# Shaping a minibinder against a response regulator receiver protein

The starting design was a three-helix minibinder of 68 residues, set against a response regulator receiver protein from Verrucomicrobiota. All structures and binding outcomes described here were predicted by computer, and none was measured.

Target sequence: MTSPLALLLYERLLPGSALGNKLRDQGYRIQHLTDATTLASTAEQEKPLVVFVDLELKNSDAFAAIKSLKDTAWTAHLPILAFSSPRHEKLQADALAAGATLIASDESILTQLSAMLDQAMAVE

Starting binder: MTEADRYPFVIWNDPEIIRLWSQYLALLDKVLAEGRKKPSRADLRELVRLRREILRKRQALYERLIAQ

Predicted structure:
């Protein structure tokens, strides 16, 4: 038996690597991606329990990746926690419109991780 | 070795968590084998139920372990 997998799509190390470390402390395996175009195929192949998306990617389109997950049968059920600085209200609104399950600030994804996982996992 | 190093190992060797995770993965394999664009409504509800139960049991076990 293998531990559940969390997929983390991020470029920014400050919230992203800390998020990965907190998830490892909770017993998740971690797979880190920086290229949003590979998110849906990686999720289909690796069967994660949860997906985290940094909305502030510079080199690929986070919103297209979120839509791809929601449009693909094998991944459409996955909870998607998207995060950014709270000052980027448009990014957060766009992520929700693309199909993200829950939107968090950089701080709250770290300080409230367990509560956010509970909330995201409850959504159908 | 620190206490933090032991908790993920203990949690993921818990027999009930292993059983639920195995059920979750088996249901995913079923959905993939069926080739539909989306899981059936019943399969979606069961995937969500198993996911929630795994998380609840993990958290309860973690809290019990750090209280020792």

On the binder's first helix, Trp12 lay against target Ser3 and Pro4 and hydrogen bonded to the backbone of Gly27. The second helix ran from the target's N-terminus past Leu49 and Lys47 to Trp74. The third covered target His77 and the stretch from Leu117 to Glu124, and also reached Gln26.

Each variant was made from, and compared with, the best design so far, called the reference.

## The third helix and its neighbors

Introduced together, tryptophan 12 to histidine and arginine 51 to methionine compromised predicted affinity. Besides Trp12's bond to target Gly27, the reference had hydrogen bonds from Arg51 to the backbone of target His77, Met121 and Val123. The variant could not be placed reliably, so neither replacement could be singled out.

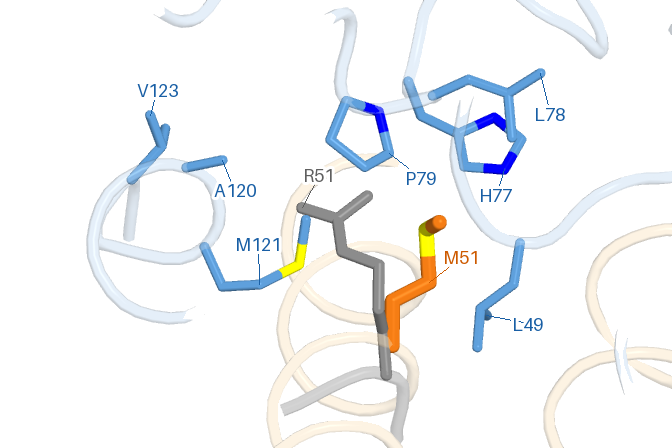
Arginine 51 to methionine near target His77, Met121 and Val123, with the old side chain gray, the new one orange and target residues blue. Each close-up shows one of several predicted models, with close polar atoms joined by dashes; some don't hold up in repeat predictions, and the text doesn't count them.

All told, the leucine 55 to glutamate variant was predicted to bind much more strongly. Leucine had rested on target Leu117, Asp118 and Met121. Glutamate kept the contacts with Leu117 and Met121 and added a hydrogen bond to target Tyr28. Nearby, binder Arg58 settled against Tyr28, Gln59 bonded to the backbone of target Ser114, and Tyr62 met target Gln26. These gains apparently outweighed the like charge of Asp118 close by, and Glu55 was carried forward.

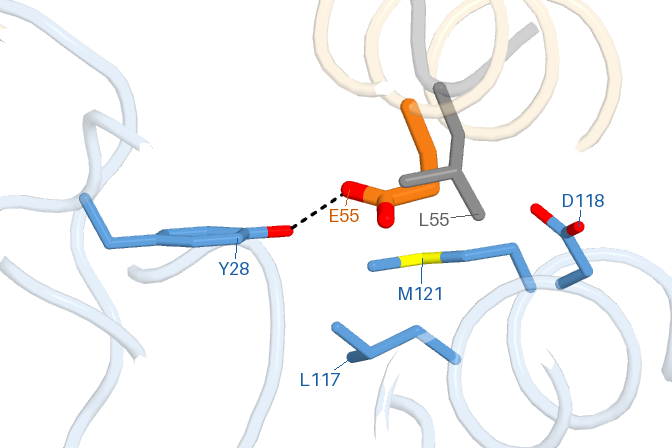
Leucine 55 to glutamate among target Tyr28, Leu117, Asp118 and Met121.

Against this new reference, tryptophan 12 to tyrosine with leucine 47 to lysine sharply lowered predicted affinity. No dependable pose emerged. Tyrosine may have been unable to reproduce the indole's bond to target Gly27, or lysine's charge may have been ill suited to the spot where leucine had touched target His77.

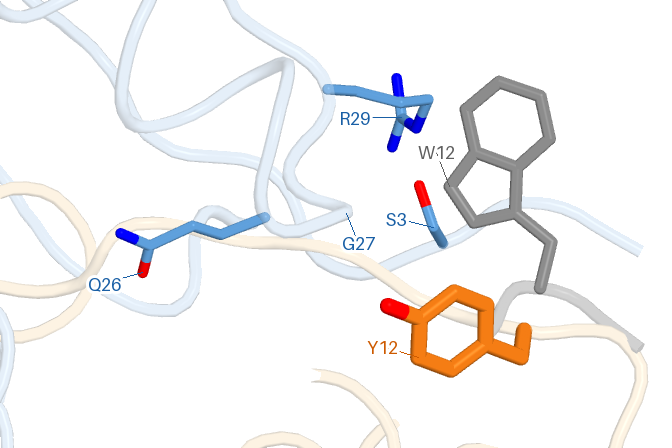
Tryptophan 12 to tyrosine, overlaid on the reference pose, near target Ser3 and Gly27.

For predicted binding, alanine 4 to glycine with leucine 32 to phenylalanine was a large step backward. Ala4 had only grazed target Asp25, while Leu32 had leaned on target Trp74. The variant's placement was uncertain, but glycine can loosen a helix, and the larger ring may have been hard to accommodate.

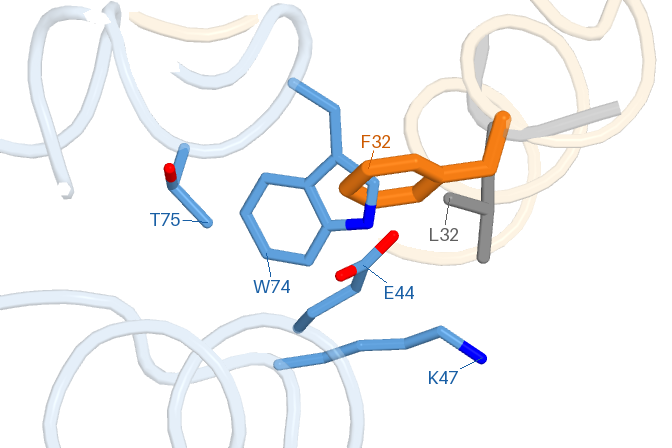
Leucine 32 to phenylalanine, overlaid on the reference pose, near target Glu44, Lys47 and Trp74.

Introducing arginine 51 to valine and glutamine 59 to threonine badly compromised computed affinity. Arg51 had lain across target Leu49, Pro79 and Met121, and Gln59 had hydrogen bonded to target Ser114 and Asp118. There was no trustworthy complex to inspect. Both new side chains branch next to the backbone, which may have strained the third helix.

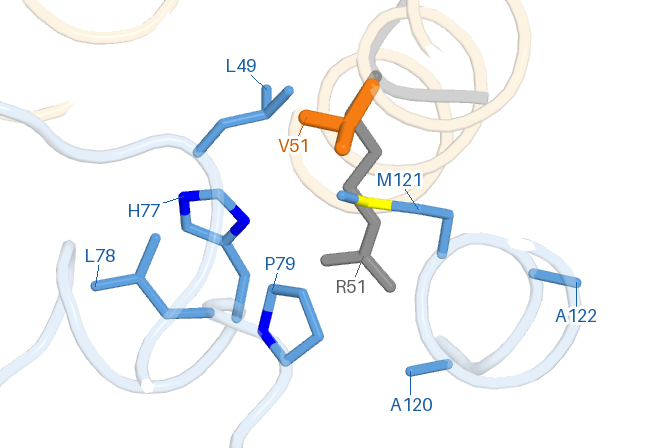
Arginine 51 to valine, overlaid on the reference pose, near target Leu49, Pro79 and Met121.

Overall, the arginine 58 to valine variant was expected to bind far more weakly. Arginine had bonded to the backbone of target Gln26 and lain against Tyr28, whereas valine met target Leu13 in an altered pose. Binder Glu55 also lost its bond to Tyr28, suggesting that the long arginine helped hold this polar cluster together.

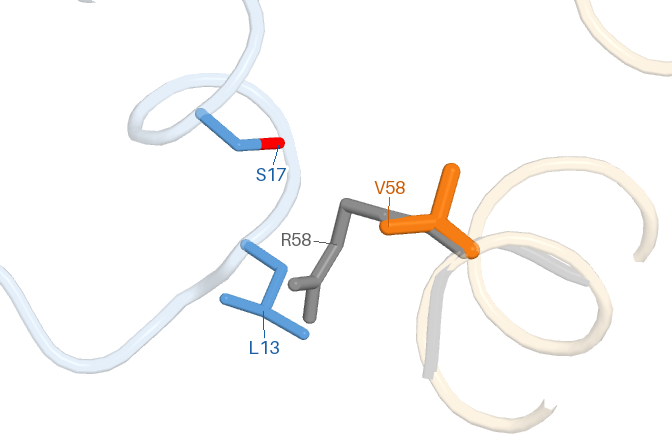
Arginine 58 to valine near target Leu13 and Ser17, with the reference binder overlaid on the new pose.

Relative to the reference, arginine 52 to glycine with glutamate 55 to serine greatly lowered modelled affinity. Glycine gave up nearly all of arginine's contact with target Met121 and Ala122. Serine still touched Met121 but no longer reached target Tyr28 or Leu117. Either shortening could have been responsible.

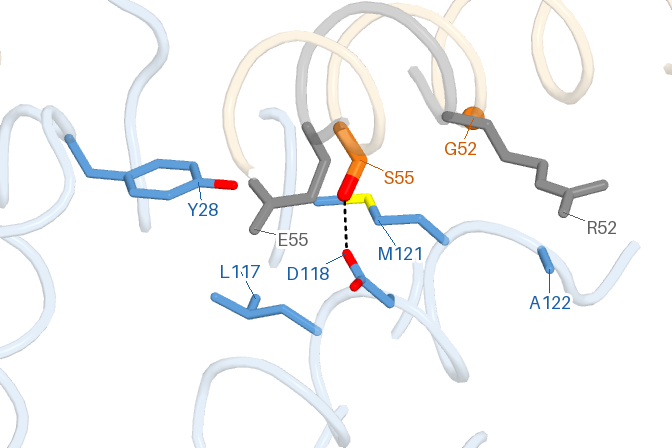
Arginine 52 to glycine and glutamate 55 to serine beside target Tyr28, Leu117, Met121 and Ala122.

## The second helix and the loop beyond it

In terms of predicted binding, isoleucine 18 to leucine was a major setback. Ile18 had touched target Met1, and the variant found no convincing position on the target. That contact did not explain so large an effect from so conservative a replacement.

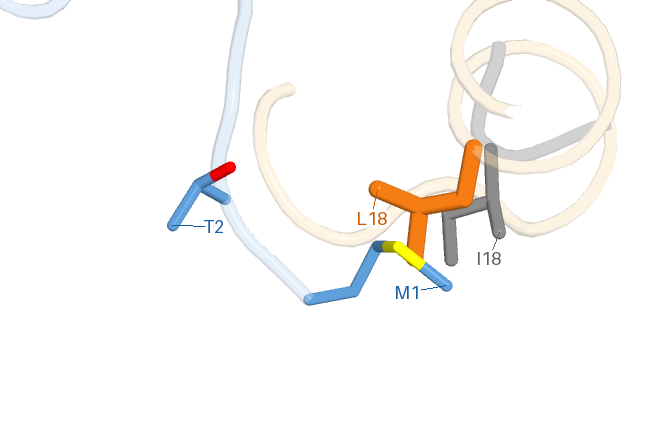
Isoleucine 18 to leucine, overlaid on the reference pose, beside target Met1 and Thr2.

Placed in the binder together, leucine 28 to phenylalanine and leucine 44 to histidine greatly improved predicted affinity. Phe28 kept leucine's contacts with target Lys47 and Trp74 and extended to His77, which binder His44 touched just as Leu44 had. Binder Tyr24 also gained a bond to the backbone of target Pro48. A closer fit around His77 may have helped, though the two contributions could not be separated. Both replacements entered the reference.

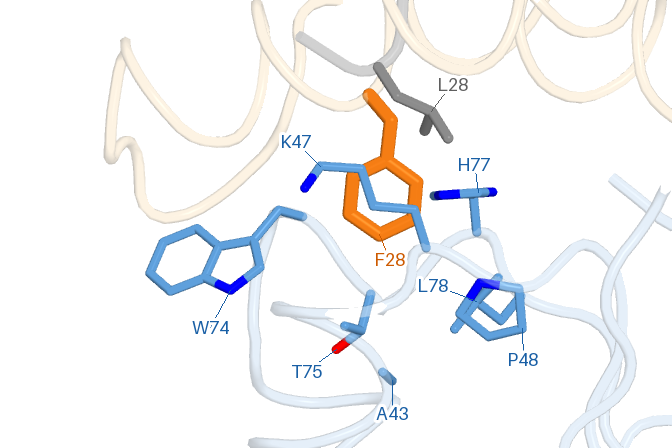
Leucine 28 to phenylalanine among target Lys47, Trp74 and His77.

With that reference as the baseline, glycine 35 to isoleucine steeply lowered computed affinity. Both residues merely brushed target Trp74, so the contacts offered no explanation. The binder's loop may have needed a backbone shape that glycine adopts easily and isoleucine does not.

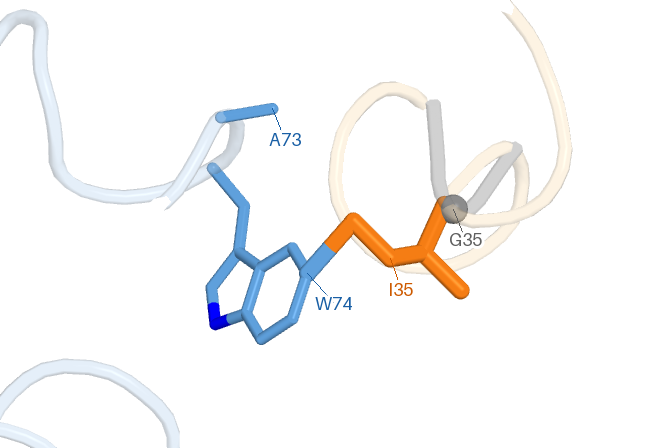
Glycine 35 to isoleucine near target Ala73 and Trp74.

## Around target Gln26, Gly27 and Met121

For modelled binding, lysine 38 to phenylalanine with arginine 58 to glutamate was a long step back. Binder position 38 stayed at the fringe, near target Ala73. Glu58 lost arginine's bond to target Gln26 and most of its contact with Tyr28. Glutamate cannot donate a hydrogen bond to a backbone carbonyl, and the earlier valine result also made position 58 the likelier cause.

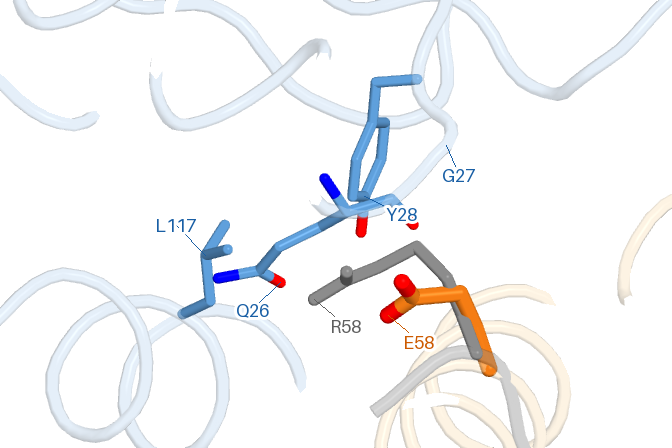
Arginine 58 to glutamate beside target Gln26, Gly27 and Tyr28.

Introduced as a pair, proline 8 to serine and arginine 51 to glycine improved predicted affinity. Ser8 gave up proline's contact with target Asp25, and Gly51 shed arginine's packing and all its hydrogen bonds to the target backbone. Elsewhere, binder Phe28, Val31 and Val48 gained contacts with target Glu44, Ala73 and His77, respectively. The local contacts did not explain the gain, but the binder may have settled better as a whole. Both replacements were kept, and Arg51 proved dispensable, at least alongside Ser8.

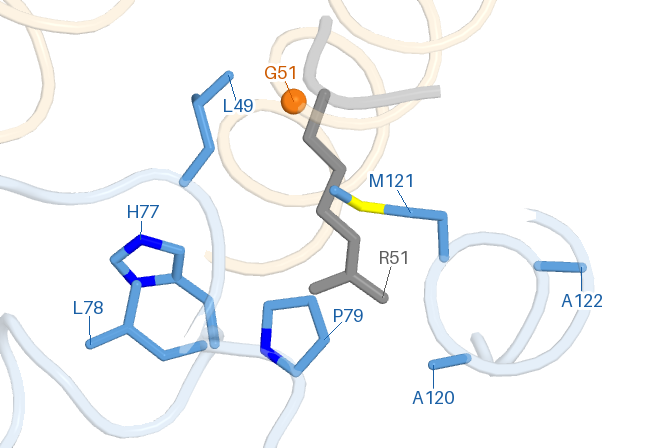
Arginine 51 to glycine near target Leu49, His77, Pro79 and Met121.

## From the target's N-terminus to Lys47 and Trp74

All told, the variant with tryptophan 21 to phenylalanine and leucine 47 to alanine was predicted to bind more weakly. Phe21 still lay along the target's N-terminus but, lacking the indole NH, lost the hydrogen bonding to target Thr2. It also no longer touched target Leu49. Ala47 kept contact with target His77, which pointed toward position 21 without isolating it.

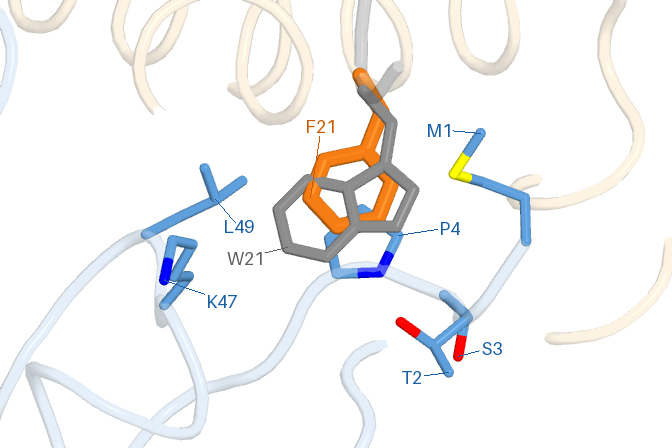
Tryptophan 21 to phenylalanine beside target Thr2, Pro4 and Leu49.

Compared with the reference, leucine 25 to tyrosine with phenylalanine 28 to isoleucine lowered expected affinity by a wide margin. Tyr25 touched target Lys47 as leucine had, but Ile28 lost contact with target Glu44 and Trp74. Binder Trp21 also lost its bond to the backbone of target Thr2. Poorer coverage of Trp74, or displacement by the bulky tyrosine, could have been the cause.

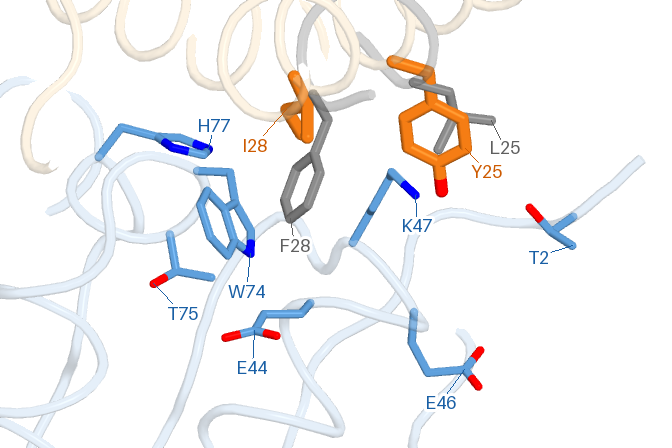
Leucine 25 to tyrosine and phenylalanine 28 to isoleucine near target Glu44, Lys47, Trp74 and His77.

In terms of computed binding, isoleucine 11 to tyrosine with aspartate 29 to tyrosine was a large loss. Ile11 had scarcely reached target Gln26 and Gly27, while Asp29 had formed a salt bridge with target Lys47. Tyrosine could not supply that charge, but without a reliable pose the cause remained open.

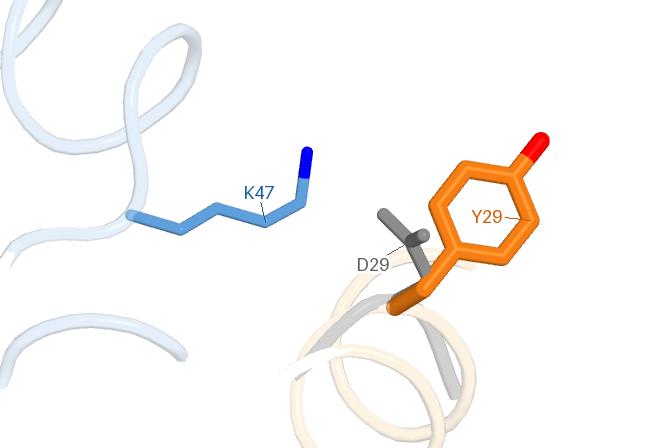
Aspartate 29 to tyrosine, overlaid on the reference pose, beside target Lys47.

Introduced together, phenylalanine 28 back to leucine and leucine 32 to lysine improved predicted affinity. Leu28 still touched target Lys47 and Trp74, though no longer Glu44 or His77. Lys32 preserved leucine's packing against Glu44 and Trp74 and added a salt bridge to Glu44, while binder Asp29 lost its bridge to Lys47. Lysine's nonpolar stem and charged tip plausibly suited this mixed surface, although it was not tested alone. Both replacements were retained.

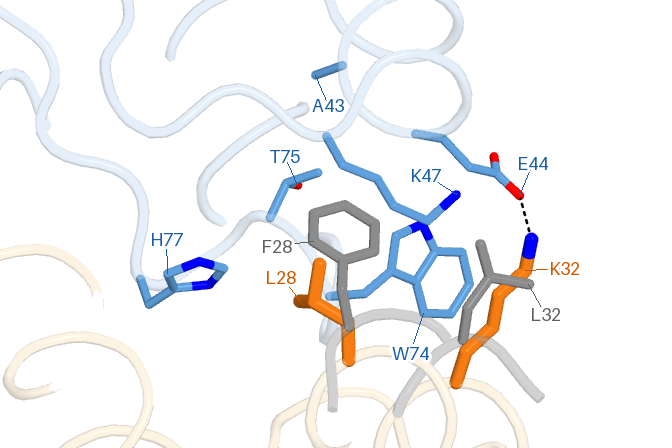
Phenylalanine 28 to leucine and leucine 32 to lysine among target Glu44, Lys47, Trp74 and His77.

## The whole interface

That last variant was the best overall, with far better predicted binding than the start. It differed from the starting binder by Ser8, Lys32, His44, Gly51 and Glu55, and its interface was modelled with confidence.

Final binder: MTEADRYSFVIWNDPEIIRLWSQYLALLDKVKAEGRKKPSRADHRELVRLGREIERKRQALYERLIAQ

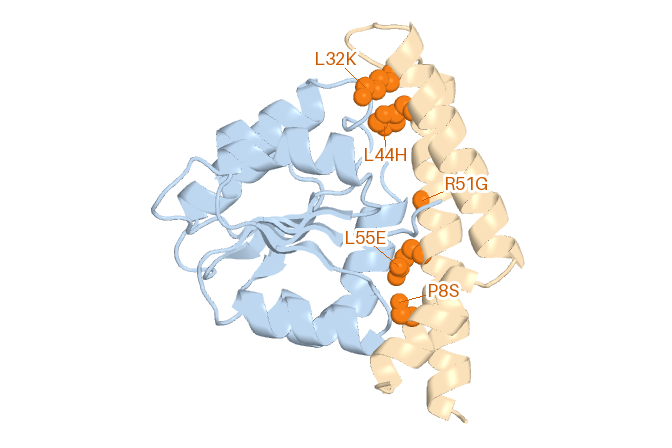
The final complex, with the target pale blue, the binder pale orange and side chains that differ from the start as orange spheres.

The predictions most clearly favored long polar side chains around target Tyr28: glutamate at binder position 55 to hydrogen bond with it, and arginine at 58 to lie against it and reach the backbone of target Gln26. With less direct evidence, they favored tryptophans at 12 and 21, which combined packing near the target's N-terminus with hydrogen bonds to its backbone.

Around target Lys47, Trp74 and His77, the better designs carried leucine or phenylalanine at binder position 28, histidine at 44 and leucine at 47, with lysine at 32 to pair with target Glu44. Position 51 needed no side chain when serine occupied position 8.

The predictions argued against valine or glutamate at 58, isoleucine in place of the loop's Gly35, and even leucine for Ile18. In paired replacements, they also disfavored smaller rings at 12 or 21, shortening 52 and 55 together, and placing valine and threonine at 51 and 59 in the third helix.